The target is Holo, a protein from Actinomycetes, and the sequence used here may be a single domain of it. Its binding site is a largely helical surface where hydrophobic side chains lie among glutamates, bordered by a loop and the N-terminal segment.

Target sequence: MTQQTTAPIDVIKEWILGKHEDRTDVAADEDLIENRLVDSLSFVEFVFLIEETAGVEIDLDNLDINDVRTLDAIEKRFLAG

Starting antibody Fv: VH: QVQLQESGPGLVKPSETLSLTCTVSGFSVSNNALHWVRQAPGKGLEWLGVILVSLNTKYNTPFTSRLTISVDTSKNQFSLKLSSVTAADTAVYYCARSDLLALDHWGQGTLVTVSS VL: EIVLTQSPDFQSVTPKEKVTITCRASQSLSLKLHWYQQKPDQSPKLLIKHVSTLESGIPSRFSGSGSGTDFTLTINSLEAEDAATYYCQQSRKYRVTFGQGTKLEIK

Computed backbone of the complex, before any changes:
């Protein structure tokens, strides 16, 4: 069955926006870590969300932070299929 | 607010296809991973599979050749088809969603009996 | 496949007692272990997610702990309504598995 659904990257974007009431958007190349949109308190939850959305298993001990630093990086690394 | 409800026939003949639908409200089927779990009478919980936001499916190994999970976003529903059923497929079938890999909301369950 | 083994399979308990249920995994789970309560003729209900996080609406007498392969659900002062079957569930792998269940009955 072909279906039209929310793009997987938009699920991650909406999670970020839900934690930041004063934001209406996040640019695809915006640094999520440097801008503190994802911080040390939320990072593990963020990685779990990426895993669930993409259907992959991420080893936190070996994760390159640059792979999750922007929405573009997440999409390229984990969501391109 | 979040609700899932299973529907479909309660009786299925051997060798036929079991087909169930889960109707969802309070969230969009496109925003969460969606699961089917079953429980044979008097037995424990058995995970059948999941359809992910990416539309990829993961099925429990014994079911990979017989199970299809799909989503209909226009109706806010997802479904299960299990082909070639036998009496061993008699169970209560639950639909559920996950949030951060925990199954936080479950349907009420529907009993499906496979019998001649 | 990650096998989850619960102990005990069955326990007859007295109200007000502290009850401990264990779940042992065949491989390390990190924080990806969750607990469910299922009362007779009802669907399972999430109690605790990610080892120790209590789900909204769940009484504080329930708590979870553990790491690696060994996890514990604790009911600190059992109430009669806690008679149910309890399951652990792992999400370390997308081939999700449940423990075999622990049934608690009131003496």
């Amino acid at each position: 069955m072909t279906q039209q659904t929310t793009a997987p990257i938009d699920v991650i974007k909406e999670w970020i926006l839900g934690k930041h009431e004063d934001r209406t958007d996040v640019a695809a190349d915006e640094d999520l870590i440097e801008n503190r949109l994802v911080d040390s308190l939320s990072f593990v939850e963020f990685v779990f969300l990426i895993e669930e959305t993409a259907g992959v298993e991420i080893d936190l001990d070996n994760l390159d932070i640059n792979d999750v630093r922007t929405l573009d990086a997440i999409e390229k690394r984990f969501l391109a299929g | 607010q979040v609700q899932l409800q299973e529907s479909g026939p309660g009786l299925v003949k051997p060798s036929e296809t079991l087909s169930l639908t889960c109707t969802v409200s309070g969230f969009s089927v496109s925003n969460n991973a969606l699961h089917w779990v079953r429980q044979a009478p008097g037995k424990g919980l058995e995970w059948l599979g999941v359809i992910l936001v990416s539309l990829n499916t993961k099925y429990n190994t014994p079911f990979t050749s017989r199970l299809t999970i799909s989503v209909d976003t226009s109706k806010n529903q997802f479904s299960l088809k299990l082909s070639s059923v036998t009496a061993a497929d008699t169970a209560v079938y639950y639909c559920a969603r996950s949030d951060l890999l925990a199954l936080d909301h479950w349907g009420q369950g529907t009993l499906v009996t496979v019998s001649s | 496949e990650i096998v989850l083994t619960q102990s005990p399979d069955f326990q007859s308990v007295t109200p007000k007692e502290k009850v401990t249920i264990t779940c042992r995994a065949s491989q390390s789970l990190s924080l990806k272990l969750h607990w469910y309560q299922q009362k007779p003729d009802q669907s399972p209900k999430l109690l605790i997610k990610h080892v120790s996080t209590l789900e909204s609406g769940i009484p504080s007498r329930f708590s979870g702990s553990g790491s690696g392969t060994d996890f514990t659900l604790t009911i600190n002062s059992l109430e009669a309504e806690d008679a149910a079957t309890y399951y652990c569930q792992q999400s370390r792998k997308y081939r999700v598995t449940f423990g075999q269940g622990t049934k608690l009955e009131i003496k």

All structures and binding outcomes here are computational predictions, and none comes from an experiment. Numbering runs sequentially along each chain. Binder residues are marked heavy or light, and unmarked residues belong to the target.

At the start, heavy CDR3 lies against the helix carrying F48 and E52, while heavy CDR1 and CDR2 reach toward T5, T6 and P8. The light chain meets F48, E51 and the loop around E57. Each variant is built on the best design so far, called the baseline, and compared with it.

What happens when heavy V53K puts a lysine in place of a CDR2 valine?

Result: Predicted binding is reduced, and the baseline stays. The valine rests against P8, V11 and T53, a mostly nonpolar patch. The lysine variant cannot be placed reliably on the target, so its contacts are unknown, but a long, charged side chain is probably a poor match for that surface.

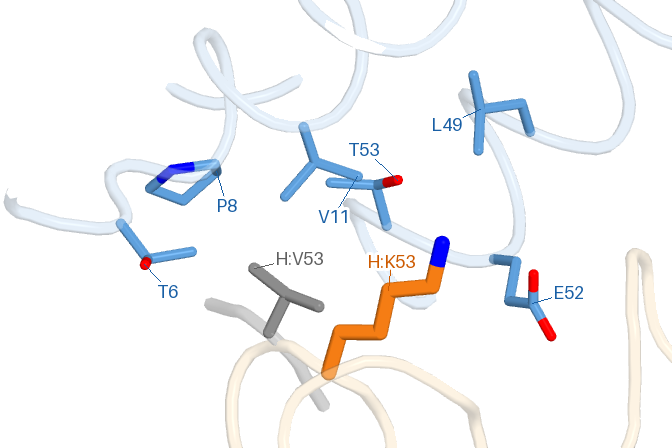
Heavy V53K is shown with target P8, V11 and T53, with the old side chain gray, the new one orange and target residues blue. Only one of the repeated predictions is pictured each time, with dashes for its possible hydrogen bonds; the description keeps to bonds found in a majority of the models.

Next door, what does the added methyl group of heavy S54T do?

Result: Predicted binding is greatly improved, and this variant becomes the baseline. Serine only grazes P8, T53 and A54, whereas threonine settles against P8. The methyl group plausibly supplies nonpolar contact with the proline ring while the hydroxyl is preserved. Elsewhere, heavy L101 gains contact with F48 and heavy S30 stops packing against T6.

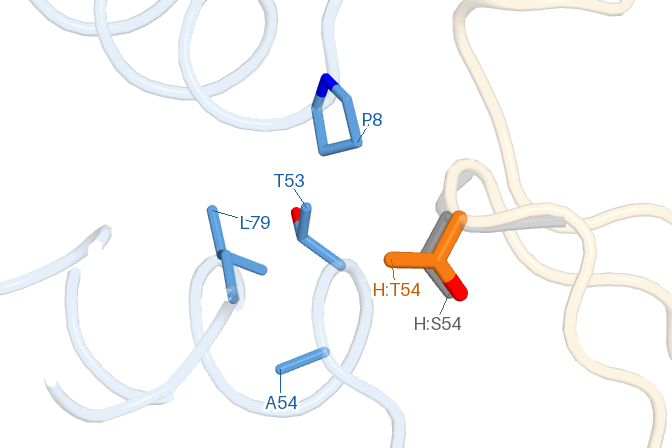
Heavy S54T is shown with target P8, T53, A54 and L79.

How does threonine fare in place of a leucine in the same loop, as heavy L52T?

Result: Predicted binding is sharply reduced, so leucine stays. It lightly brushes the stretch from E52 to G55, while threonine sits against G55. New contacts form from heavy V53 to T53 and from light Y94 to E57, but heavy K58 loses its packing with G55, as does heavy L101 with F48. The leucine's bulk may help position its neighbors, although these mixed changes do not clearly explain so large a drop.

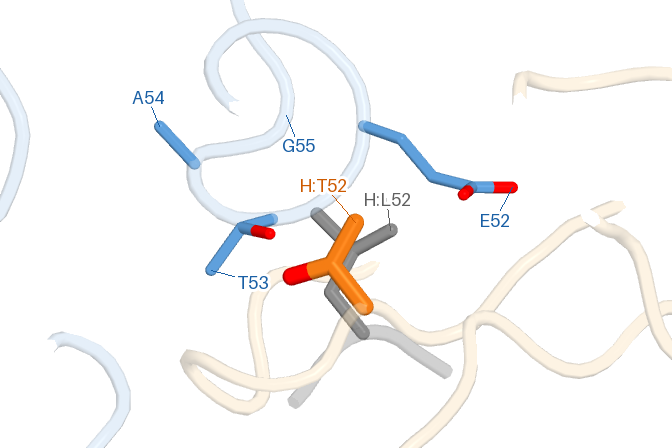
Heavy L52T appears beside target E52, T53, A54 and G55.

In light CDR3, what follows from trading a charge for an aromatic ring with light K93F?

Result: Predicted binding is essentially unchanged, and the baseline keeps its lysine. That lysine lies along E57 and forms a salt bridge with it. Phenylalanine also lies against E57, with a backbone hydrogen bond in place of the bridge, which suggests that this charge pair is dispensable.

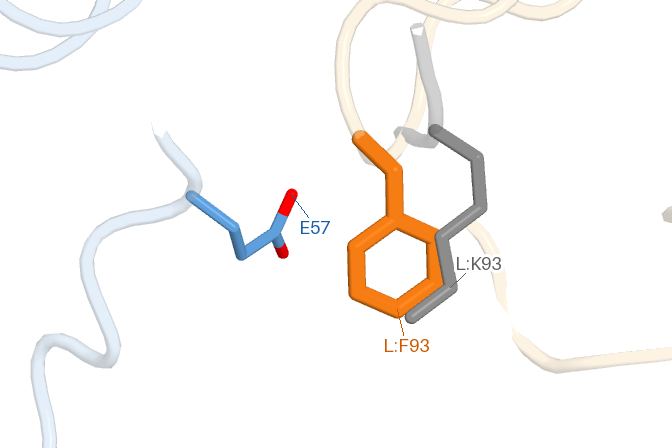
Light K93F is drawn with target E57.

What about heavy D99H, which replaces an aspartate in CDR3 with histidine?

Result: Predicted binding is improved, and the substitution is carried forward. Aspartate holds a negative charge close to the negative E52. Histidine, usually neutral, makes only glancing contact with W15 and E52. The likely benefit is relief from repulsion, which needs no strong new contact.

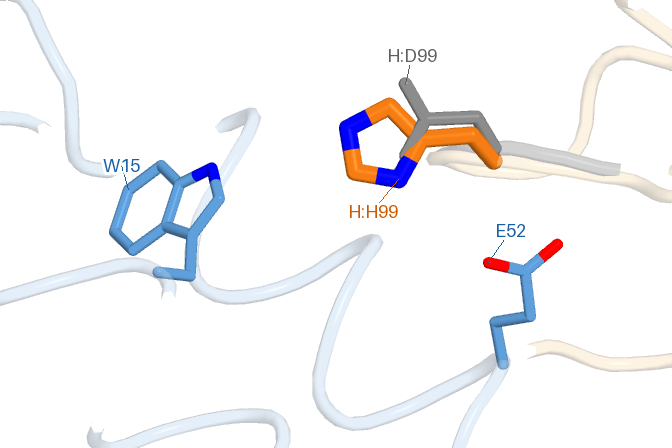
Heavy D99H is shown with target W15 and E52.

With that histidine in place, what is the effect of going back to serine in CDR2 through heavy T54S?

Result: The reversal reduces predicted binding, and threonine is retained. Its packing against P8 gives way to the serine's faint contact with P8 and T53. Comparing the pair in both directions, on different baselines, supports the inference that the methyl group matters.

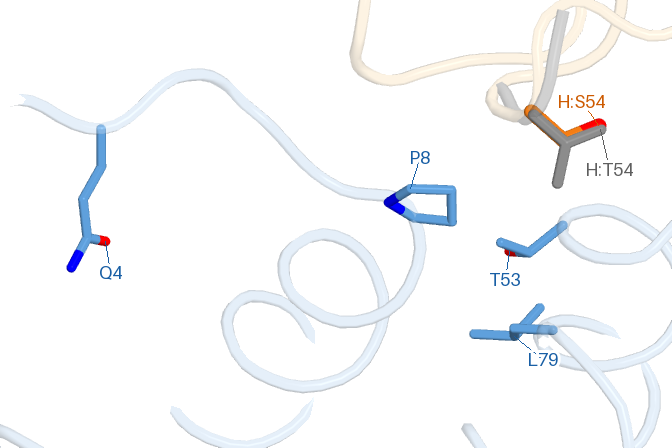
Heavy T54S appears with target Q4, P8, T53 and L79.

How does the design respond to light V96W, a much larger side chain in light CDR3?

Result: Predicted binding is improved, making this the new baseline. Neither valine nor tryptophan keeps a lasting contact with the target. Nevertheless, heavy L52 now meets G55, heavy H99 gains a backbone hydrogen bond to E52, and heavy L101 packs against E51, while a salt bridge from light R92 to E57 is lost. This position commonly lies where the heavy and light domains meet, so tryptophan may act by supporting the binding loops from behind.

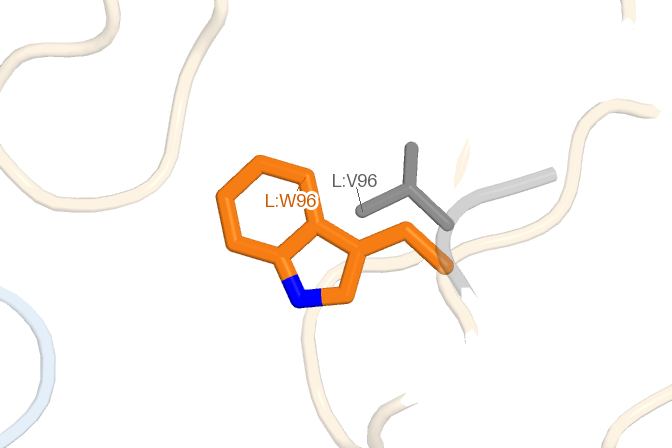
Light V96W is shown with no target residue close enough to draw.

What does an aromatic side chain do in heavy CDR1, introduced as heavy N32Y?

Result: Predicted binding is about the same, and the substitution is left behind. Neither asparagine nor tyrosine engages the target steadily. Light R92 gains packing and a salt bridge with E57, while light Y94 lets go of E57 and heavy L52 of G55. These shifts may offset each other.

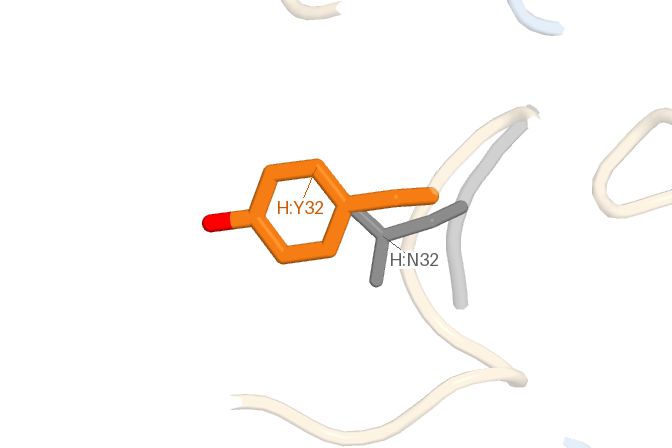
Heavy N32Y is shown without target residues, as none lies near enough.

Suppose the CDR2 threonine becomes isoleucine, through heavy T54I?

Result: Predicted binding is greatly reduced, and the baseline holds. Isoleucine keeps the contact with P8 and adds one with A54, so contacts alone do not explain the loss. It exchanges the hydroxyl for a larger, nonpolar ethyl group, which could crowd the site or remove useful polarity. With serine also less favorable, threonine seems to offer a suitable balance.

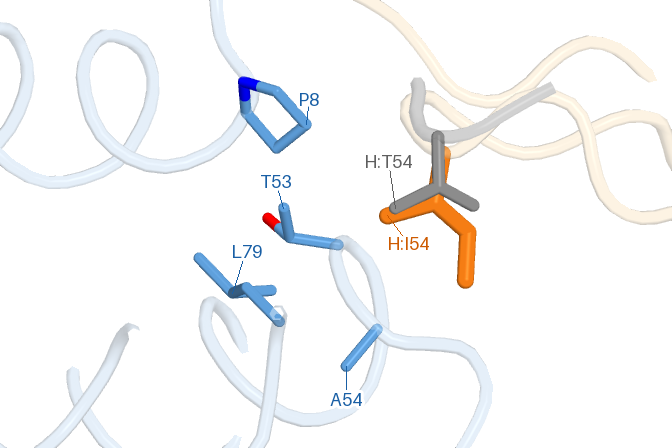
Heavy T54I is drawn among target P8, T53, A54 and L79.

Further along CDR2, what comes of heavy K58N, a shorter and uncharged side chain?

Result: There is no clear change in predicted binding, so lysine remains. It touches G55 and hydrogen bonds to that residue's backbone, whereas asparagine has no persistent target contact. Heavy L52 also loses G55 and light Y94 loses E57, while light R92 gains a salt bridge to E57. The lysine's contacts appear either modest in value or readily compensated.

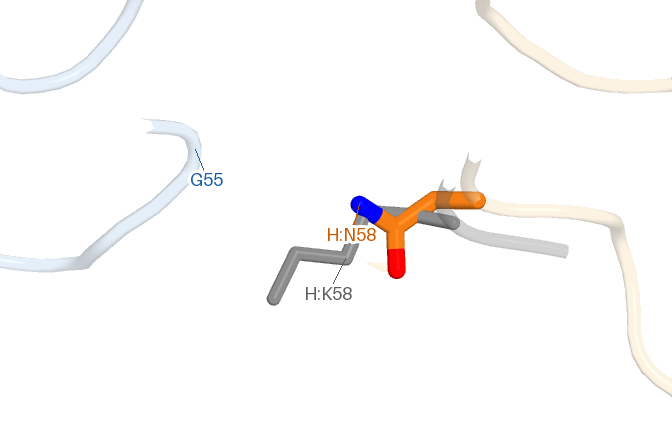
Heavy K58N is shown with target G55.

Does it matter where a side chain branches in CDR3, as with heavy L103I?

Result: Predicted binding is effectively unchanged, and leucine is kept. Neither isomer holds a contact with the target, and the one difference is that heavy L52 no longer rests on G55. This position near the loop's base seems to accept either shape.

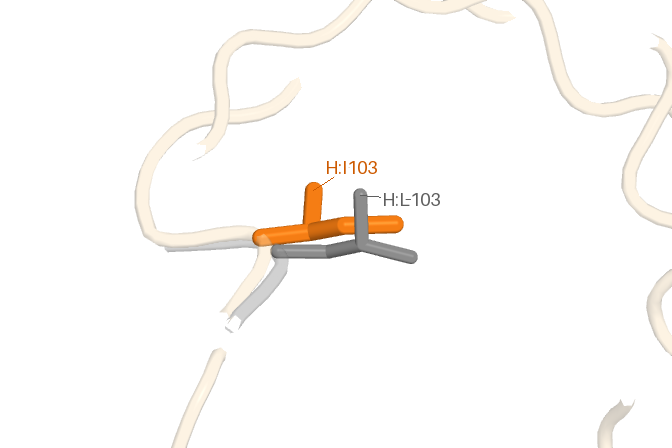
Heavy L103I is shown with no target residue in drawing range.

What happens when a CDR1 alanine grows into leucine with heavy A33L?

Result: Predicted binding is strongly reduced, so alanine stays. Both side chains contact E52, but with leucine that glutamate loses its hydrogen bond from heavy S98 and its backbone hydrogen bond with heavy H99. Heavy L100 gains contact with F48, evidently too little to compensate. The extra bulk probably disturbs the polar partners that a glutamate needs inside an interface.

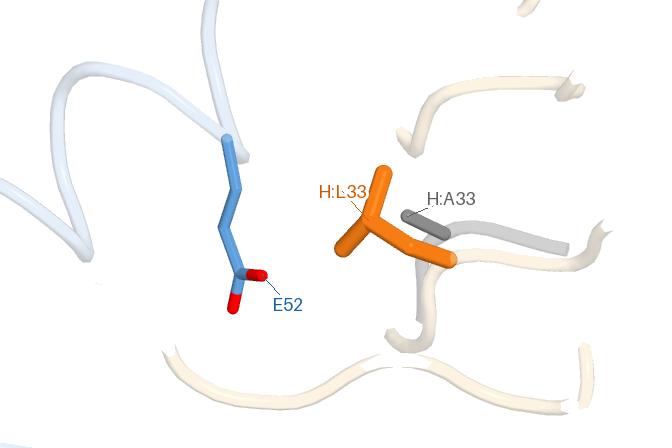
Heavy A33L appears next to target E52.

How does phenylalanine compare with the CDR2 valine, in heavy V53F?

Result: This variant has reduced predicted binding and is set aside. In the current baseline, valine contacts P8 and V11. Phenylalanine keeps those and reaches T53, but heavy L52 loses G55 and heavy H99 loses its backbone hydrogen bond to E52. Taken with the lysine variant, this suggests that the patch prefers a side chain that is compact as well as nonpolar.

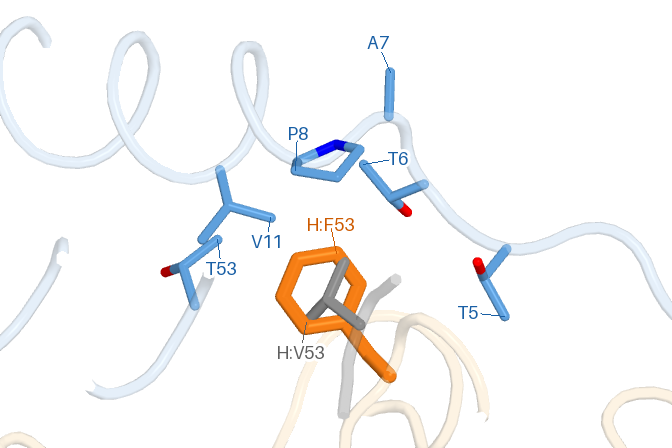
Heavy V53F is shown with target residues including P8, V11 and T53.

What is the effect of removing a positive charge from light CDR3 with light R92N?

Result: Predicted binding is much the same, and the baseline is retained. Arginine and asparagine both only skim E57 here. The arginine's salt bridge comes and goes among other variants without tracking their outcomes, so it probably contributes little.

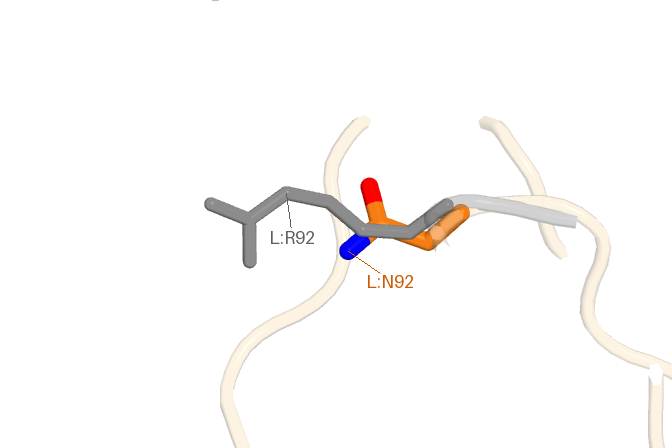
Light R92N is shown with no target residue near enough to include.

What if a CDR3 leucine takes on a positive charge, through heavy L101R?

Result: Predicted binding is greatly reduced, and leucine stays. It packs against F48, E51 and E52 and makes a backbone hydrogen bond to E52. Arginine keeps most of this and adds a salt bridge to E51, while light R92 gains one to E57. However, the packing against E52 disappears, along with the heavy L52 contact to G55 and the backbone hydrogen bonds from heavy H99 to E52 and light Y94 to E57. The new charge pairs apparently cannot repay the loss of close fit.

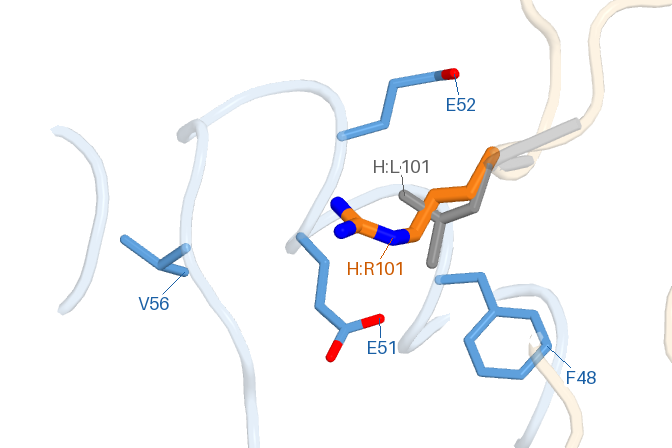
Heavy L101R is drawn with target F48, E51, E52 and V56.

The best design overall carries heavy S54T/D99H and light V96W, and its predicted binding is greatly improved over the start, with a confidently modelled interface.

Final sequence: VH: QVQLQESGPGLVKPSETLSLTCTVSGFSVSNNALHWVRQAPGKGLEWLGVILVTLNTKYNTPFTSRLTISVDTSKNQFSLKLSSVTAADTAVYYCARSHLLALDHWGQGTLVTVSS VL: EIVLTQSPDFQSVTPKEKVTITCRASQSLSLKLHWYQQKPDQSPKLLIKHVSTLESGIPSRFSGSGSGTDFTLTINSLEAEDAATYYCQQSRKYRWTFGQGTKLEIK

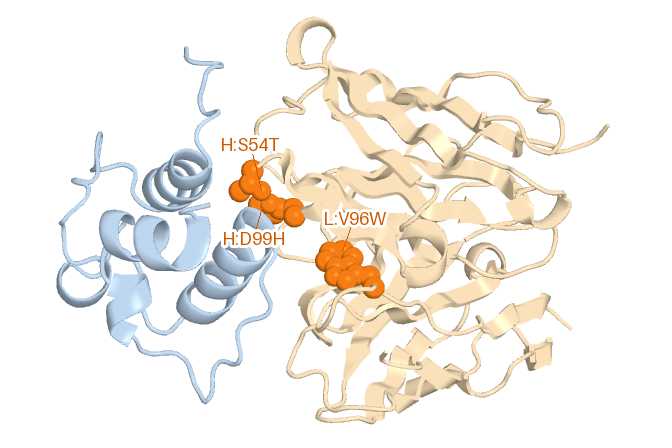
The whole final complex is shown with the target pale blue, the binder pale orange and the side chains that differ from the start as orange spheres.

What, then, does this target want from a binder? The predictions favor a close fit around E52: a small alanine at heavy 33, hydrogen bonds from heavy S98 and the adjoining CDR3 backbone, and histidine over a negative charge at heavy 99. Leucines at heavy 100 and 101 cover the same helix. Light L31, K32 and H50 surround F48, with light K32 also pairing with E51, and light Y94 lies over G55 and E57, though these light positions and heavy 98 and 100 are untested by substitution.

In heavy CDR2, the predictions favor leucine at 52, a compact valine at 53 against P8 and V11, and threonine at 54 against P8. They also favor tryptophan at light 96, probably as indirect support. Heavy 32, 58 and 103 and light 92 and 93 tolerate the substitutions tried. What the predictions discourage is extra bulk at heavy 33, 53 or 54, a shorter polar residue at heavy 52, and positive charge in place of the hydrophobic side chains at heavy 53 and 101, even where it brings a salt bridge.